# A helical minibinder against a DUF4351 protein

The starting design was an 83-residue minibinder that laid its first helix across the helices of a DUF4351 domain-containing protein from Chromatiaceae.

Target sequence: ILQLPRDLELEFTRELMAFEEQAKMPYITSIQRIGRQEGEAAMLLRLIARKFGPPPETVRERITHADSETLLEWSDRILTAQTLDEMLH

Starting binder: NSAAPLPGESPAERLQRSYLFTHLQGLEAYRDLVENGEFTEKKLFKKIYQAARNNLGPGASEKLIDKMAEKVFKKIIKAAKAQ

Co-folded model of the target and the binder:
Amino acid sequence: ILQLPRDLELEFTRELMAFEEQAKMPYITSIQRIGRQEGEAAMLLRLIARKFGPPPETVRERITHADSETLLEWSDRILTAQTLDEMLH
Amino acid sequence: NSAAPLPGESPAERLQRSYLFTHLQGLEAYRDLVENGEFTEKKLFKKIYQAARNNLGPGASEKLIDKMAEKVFKKIIKAAKAQ
Repeated sequence: ILQLPRDLELEFTRELMAFEEQAKMPYITSIQRIGRQEGEAAMLLRLIARKFGPPPETVRERITHADSETLLEWSDRILTAQTLDEMLH
Repeated sequence: NSAAPLPGESPAERLQRSYLFTHLQGLEAYRDLVENGEFTEKKLFKKIYQAARNNLGPGASEKLIDKMAEKVFKKIIKAAKAQ
């Protein structure tokens, strides 16, 4: 499991438990969930395109199907990477 | 909205997703500010803070929002100085 920053994890636990007890928030639908996952990948693809130019179709497919942990790892590298291959290594 | 839990999502997964969105929005804000000639660390932090508030959703404390924004900000600034 991707490591969250430790102080966020402690604070999140305290705050989330209080939040969930006070607010019975409904879950979003599967359609809304799919749209959010596509949003994360789309944002990364937009950042890639602006820095390196349009990525190849294989890269687009790889990013579109990546989980959030993998997207975060790649996004951590976009400012320092000199090439798309280096970013996705 | 990004505040609502997904079906089957754990609290840790929700925090991770909120962090990912905030990080991506911060990277976009950084590039936009730099490209427009408007970049200051204060302006970047302000953009990241607003993103964190939006992604964590109603009911998140200002302390939690601030902590997420600070972590994202520090990561982006560190990477920007290293690029």

Every structure and change in binding described here was predicted by computation, and none was checked by measurement.

Binder helix 1 set L20, L24 and L27 against a largely hydrophobic target surface that included M43, L47, L72 and L79, and ended near target R50. The binder's opening loop ran past target I28 and R36, while helix 3 reached from target E15 to L79. Each step applied swaps to the template, the best binder so far.

## Helix 1 and its flanks

The first step, L27→W, replaced a leucine nestled among target L47, S75, I78 and L79. The predicted grip loosened sharply. No reliable bound arrangement emerged, probably because the indole was too bulky for the site.

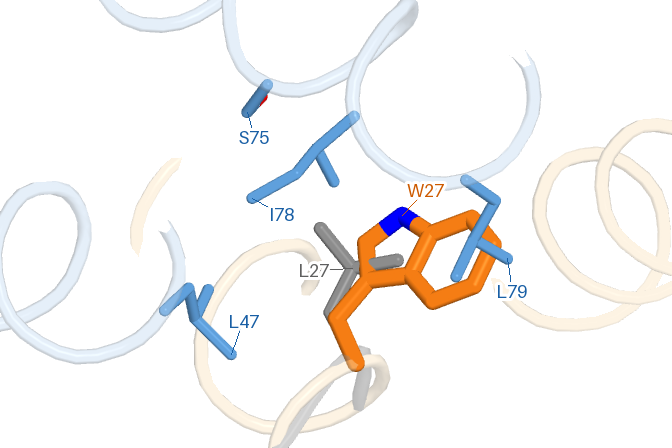
L27→W overlaid on the template's pose, with the old side chain gray, the new one orange, and target L47, S75, I78 and L79 blue. Only one of the repeated predictions is pictured each time, with dashes for its possible hydrogen bonds; the text goes by what most predictions agree on, which may be fewer bonds.

A4→T + E35→S + A79→I changed residues that, respectively, made a backbone hydrogen bond to target R36, paired with target R50 and touched target L79. The modelled hold was far weaker. The binder could not be placed with confidence; a lost salt bridge or crowding by isoleucine may have contributed.

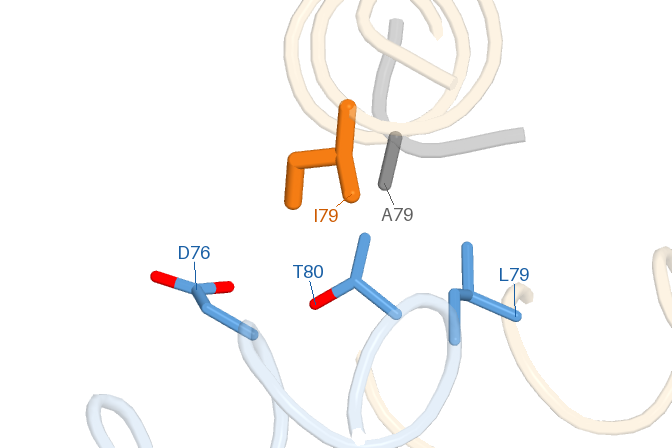
A79→I beside target D76, L79 and T80.

Y19→L + A80→N + Q83→Y replaced a tyrosine lying against target P5, L8 and L72, along with residues grazing target L79. The variant was predicted to engage much less strongly than the template. Its placement was uncertain, so contacts could not explain the loss.

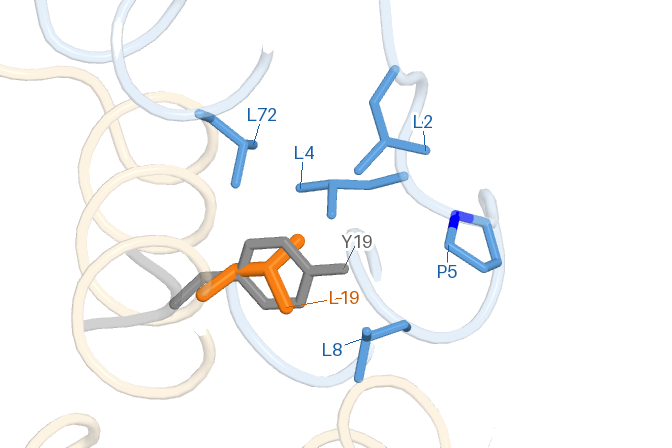
Y19→L near target P5, L8 and L72.

L24→F enlarged a leucine seated against target E40, M43 and L44. Computed affinity turned out far lower. No dependable complex was found, suggesting that this site could not accommodate a rigid aromatic ring.

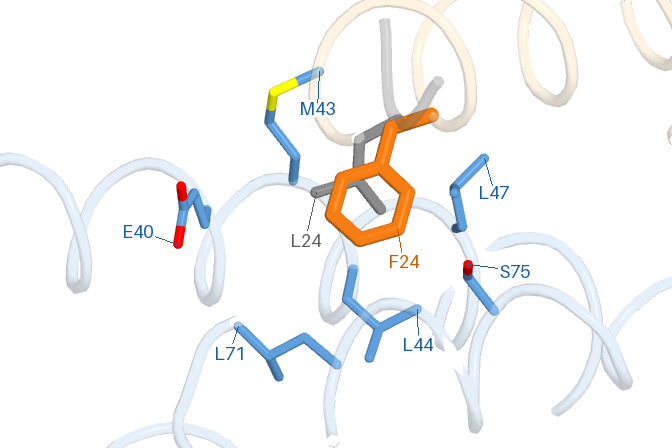
L24→F among target E40, M43, L44 and L47.

## The opening loop and the target's amino-terminal helix

L6→M + F21→L + K71→F altered a leucine on target I28 and R33, a phenylalanine on target G39, E40 and M43, and a lysine paired with target D7. The predicted grip neither tightened nor loosened, and the template stayed. Binder M6 kept the leucine's partners, L21 retained only target E40, and F71 lay on target L4 and P5. New packing may have offset the losses.

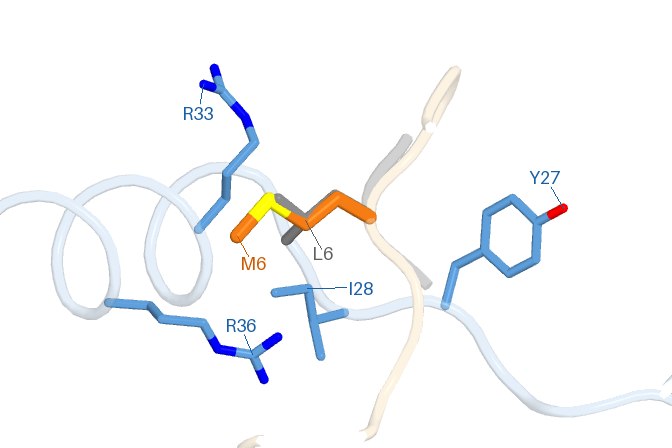
L6→M beside target Y27, I28 and R33.

L15→I + D32→T + M68→I changed a leucine against target L4, L8 and F12, an aspartate paired with target R50, and a methionine on target L8. The modelled hold was weaker. Binder I15 now met target L4, L16 and F19, I68 kept its partner, and T32 made no lasting contact. The missing salt bridge or the rearranged packing could have been responsible.

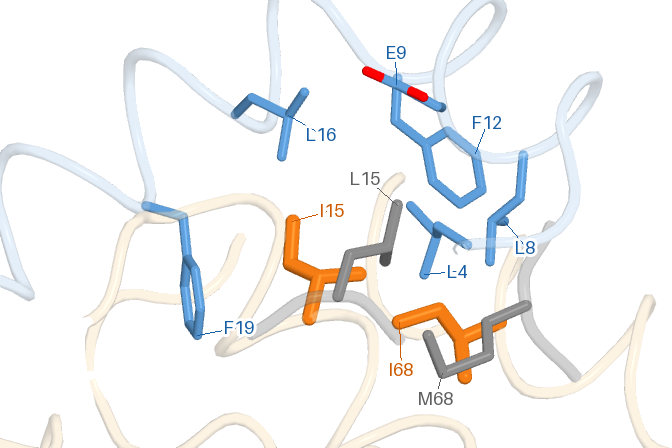
L15→I and M68→I near target L4, L8, F12, L16 and F19.

R14→E + Y30→I + I76→E replaced an arginine skimming target L16, F19 and E20, a tyrosine resting on target L79, and an isoleucine just reaching that leucine. Predicted engagement fell far below the template's. No clear binding mode remained; possibly the new carboxylates were poorly suited to their hydrophobic neighbours.

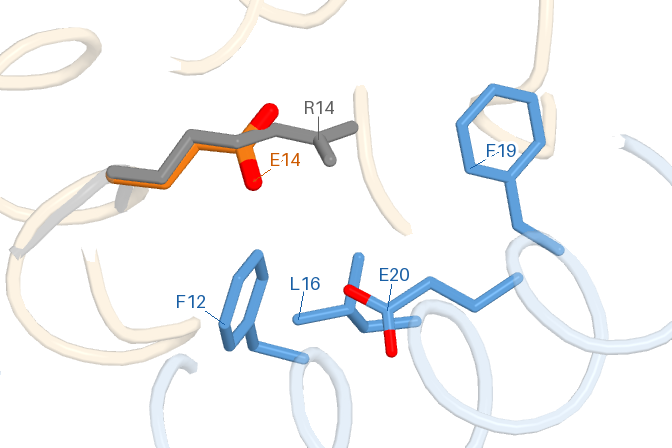
R14→E overlaid on the template's pose near target L16, F19 and E20.

G59→E added a side chain to a loop glycine that brushed target F19. Computed affinity was essentially unchanged, and the swap was not kept. The glutamate leaned on F19, but a charged group presumably gained little from an aromatic surface.

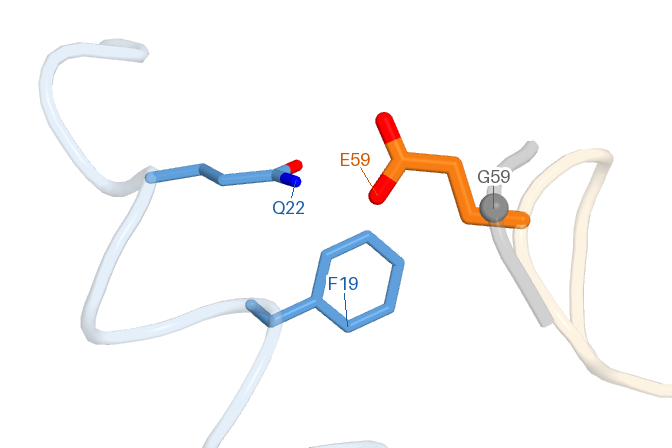
G59→E beside target F19 and Q22.

S2→N + R14→I + G59→K changed a serine whose backbone bonded to target R36, together with the arginine and glycine near target F19. The predicted grip tightened, and this variant became the template. Binder K59 touched target A18, but N2 only grazed target R36, I14 had no steady partner, and L6 lost its packing. These contacts did not explain the gain, and no single swap could be credited.

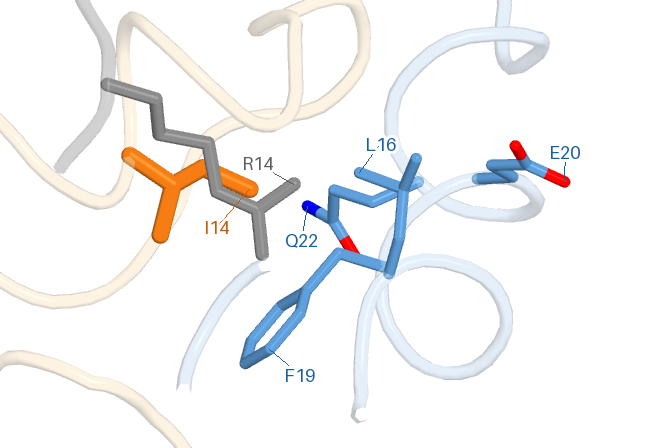
R14→I near target L16, F19, E20 and Q22.

## The patch around target L47 and L79

L27→T + K71→N + Q83→I replaced the leucine between target L47 and L79, the lysine paired with target D7, and a glutamine on target T80. The modelled hold was much weaker. The complex could not be reliably placed, plausibly because threonine was too small and polar to stand in for leucine, although the other swaps may have mattered.

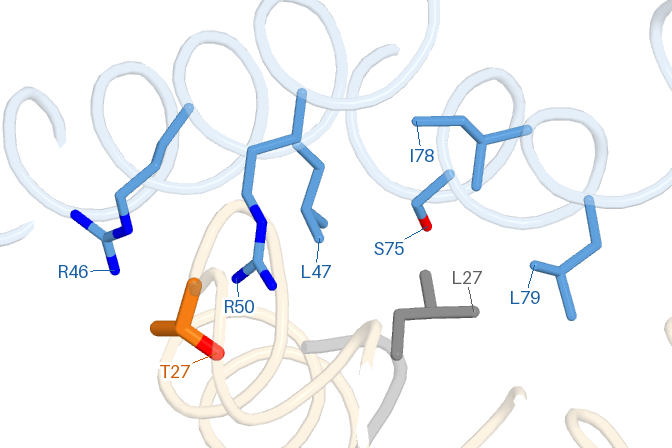
L27→T overlaid on the template's pose among target L47, S75, I78 and L79.

R31→F removed an arginine that hydrogen-bonded to the backbone of target R50 while holding a like charge close to it. The variant was predicted to engage more strongly than the template and replaced it. The binder shifted, setting F31 against target L47, R50, I78 and L79 and P5 against target M25 and Y27, though binder E28 lost its salt bridge to R50. The ring probably both relieved repulsion and extended the hydrophobic face of helix 1.

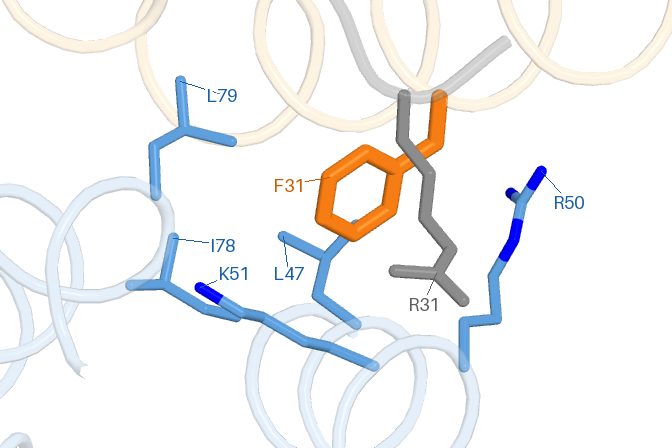
R31→F among target L47, R50, I78 and L79.

Q16→L + Y19→E + E28→L changed a glutamine on target L4 and P5, a tyrosine on target L4, L8 and L72, and a glutamate paired with target R46. Computed affinity came out about the same, leaving the template in place. Binder L16 met target S68 and E69, E19 kept target L72, and L28 covered target M43 and L47. Added hydrophobic contact may have compensated for the lost ring and salt bridge.

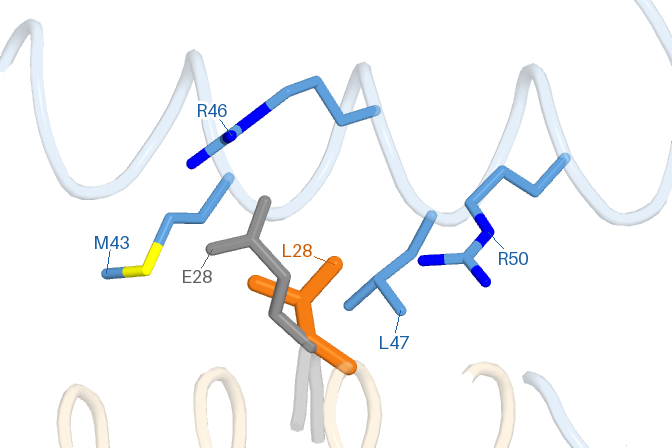
E28→L beside target M43, R46, L47 and R50.

Y30→L + F31→P + A80→S altered residues around target L79: the tyrosine and phenylalanine pressed against it, and the alanine hardly reached it. The predicted grip loosened greatly. No trustworthy arrangement was found; proline likely disturbed the helix as well as removing the ring, though it was not tested alone.

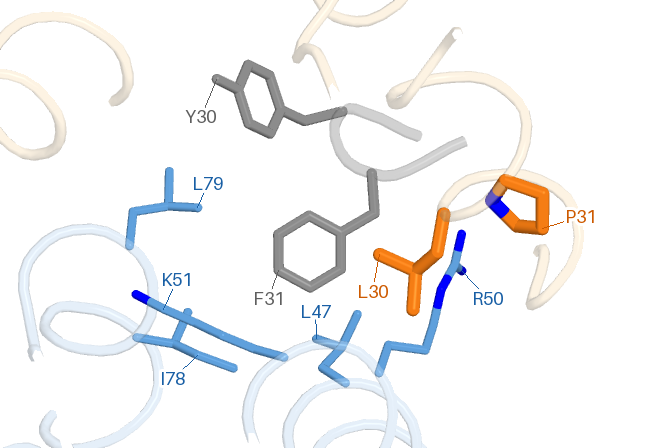
F31→P and Y30→L overlaid on the template's pose near target L47, R50, I78 and L79.

## Helix 2 and the interface rim

A51→S changed a helix 2 alanine with no lasting target contact. The modelled hold was about the same, and the template stayed. Serine found no partner either, which probably explained the indifference, although binder H23 lost its contact with target L72.

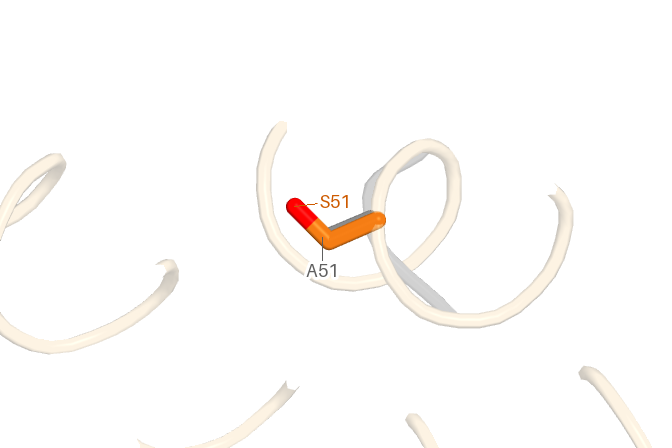
A51→S, with no target residue close enough to be drawn.

Q16→L, this time alone, replaced the glutamine on target L4 and P5. The variant was predicted to engage about as strongly as the template and was not carried forward. Leucine lay against target L2 and L4, apparently an even trade.

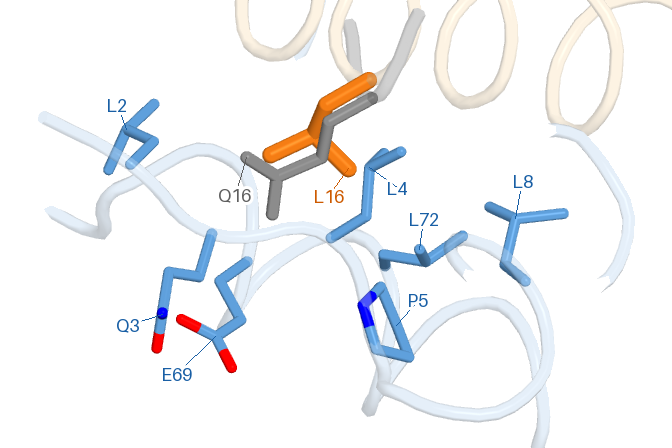
Q16→L near target L2, L4 and P5.

## Helices 1 and 3 together

R17→H + L27→G + L64→M replaced an arginine near the like-charged target R36, the leucine between target L47 and L79, and a leucine on target F12, E15 and F19. Computed affinity turned out far lower. In a shifted pose, binder H17 hydrogen-bonded to target E40 and M64 kept target F12 and E15, but G27 scarcely reached target L79. The emptied site was the likeliest cause, consistent with the other swaps at position 27.

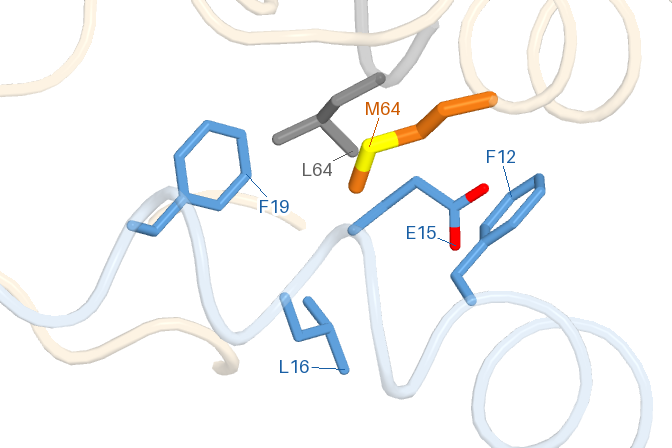
L64→M beside target F12, E15, L16 and F19.

A3→E + F31→E + K67→H changed an alanine grazing target Q22, the phenylalanine on the target's L47 patch, and a lysine bonded to target E11 and E15. The predicted grip loosened markedly. Binder E3 had no steady partner, E31 only brushed target R50 and L79, and H67 bonded to target E11 but lacked the E15 salt bridge. Any attraction between E31 and target R50 seemingly could not replace the ring's packing, though the other swaps may have shared the blame.

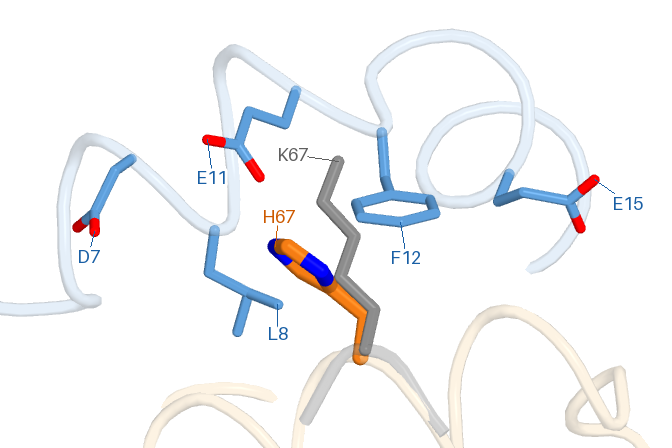
K67→H near target E11, F12 and E15.

## The whole interface

The best design carried S2→N + R14→I + R31→F + G59→K and was predicted to bind far better than the start.

Final binder: NNAAPLPGESPAEILQRSYLFTHLQGLEAYFDLVENGEFTEKKLFKKIYQAARNNLGPKASEKLIDKMAEKVFKKIIKAAKAQ

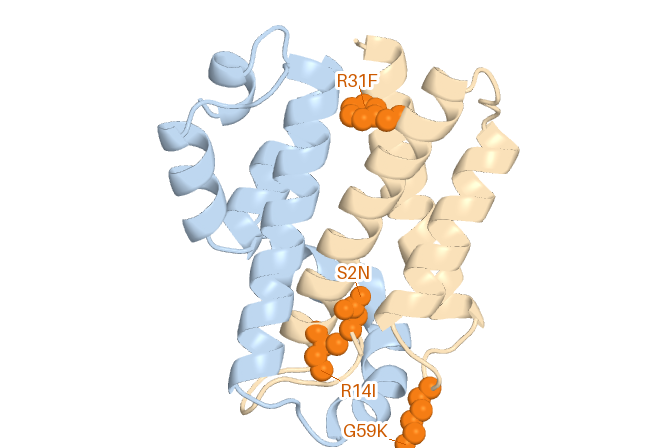
The final complex, with the target pale blue, the binder pale orange, and side chains that differ from the start as orange spheres.

The predictions favored a continuous hydrophobic face on binder helix 1, running through L20, L24, L27 and F31. Leucine suited positions 24 and 27: an aromatic swap at either was enough to cause a large predicted loss, and variants with threonine or glycine at 27 also fared badly. At position 31, phenylalanine in place of arginine gave the only gain traceable to a single swap.

Around this core, the final model placed binder H23 and K75 with target D76, and binder E28, D32 and E35 with target R46 or R50. Binder L15 and L64 covered target F12, while I14 and K59, which arrived together with N2, settled against target F19 and Q22, respectively. Binder positions 16, 51 and 59 tolerated the single swaps tried.

The predictions thus favored snug leucines in the middle of helix 1 and an aromatic ring reaching target L47, I78 and L79. They argued against overfilling or emptying the leucine sites, and against a charge or a proline at binder position 31.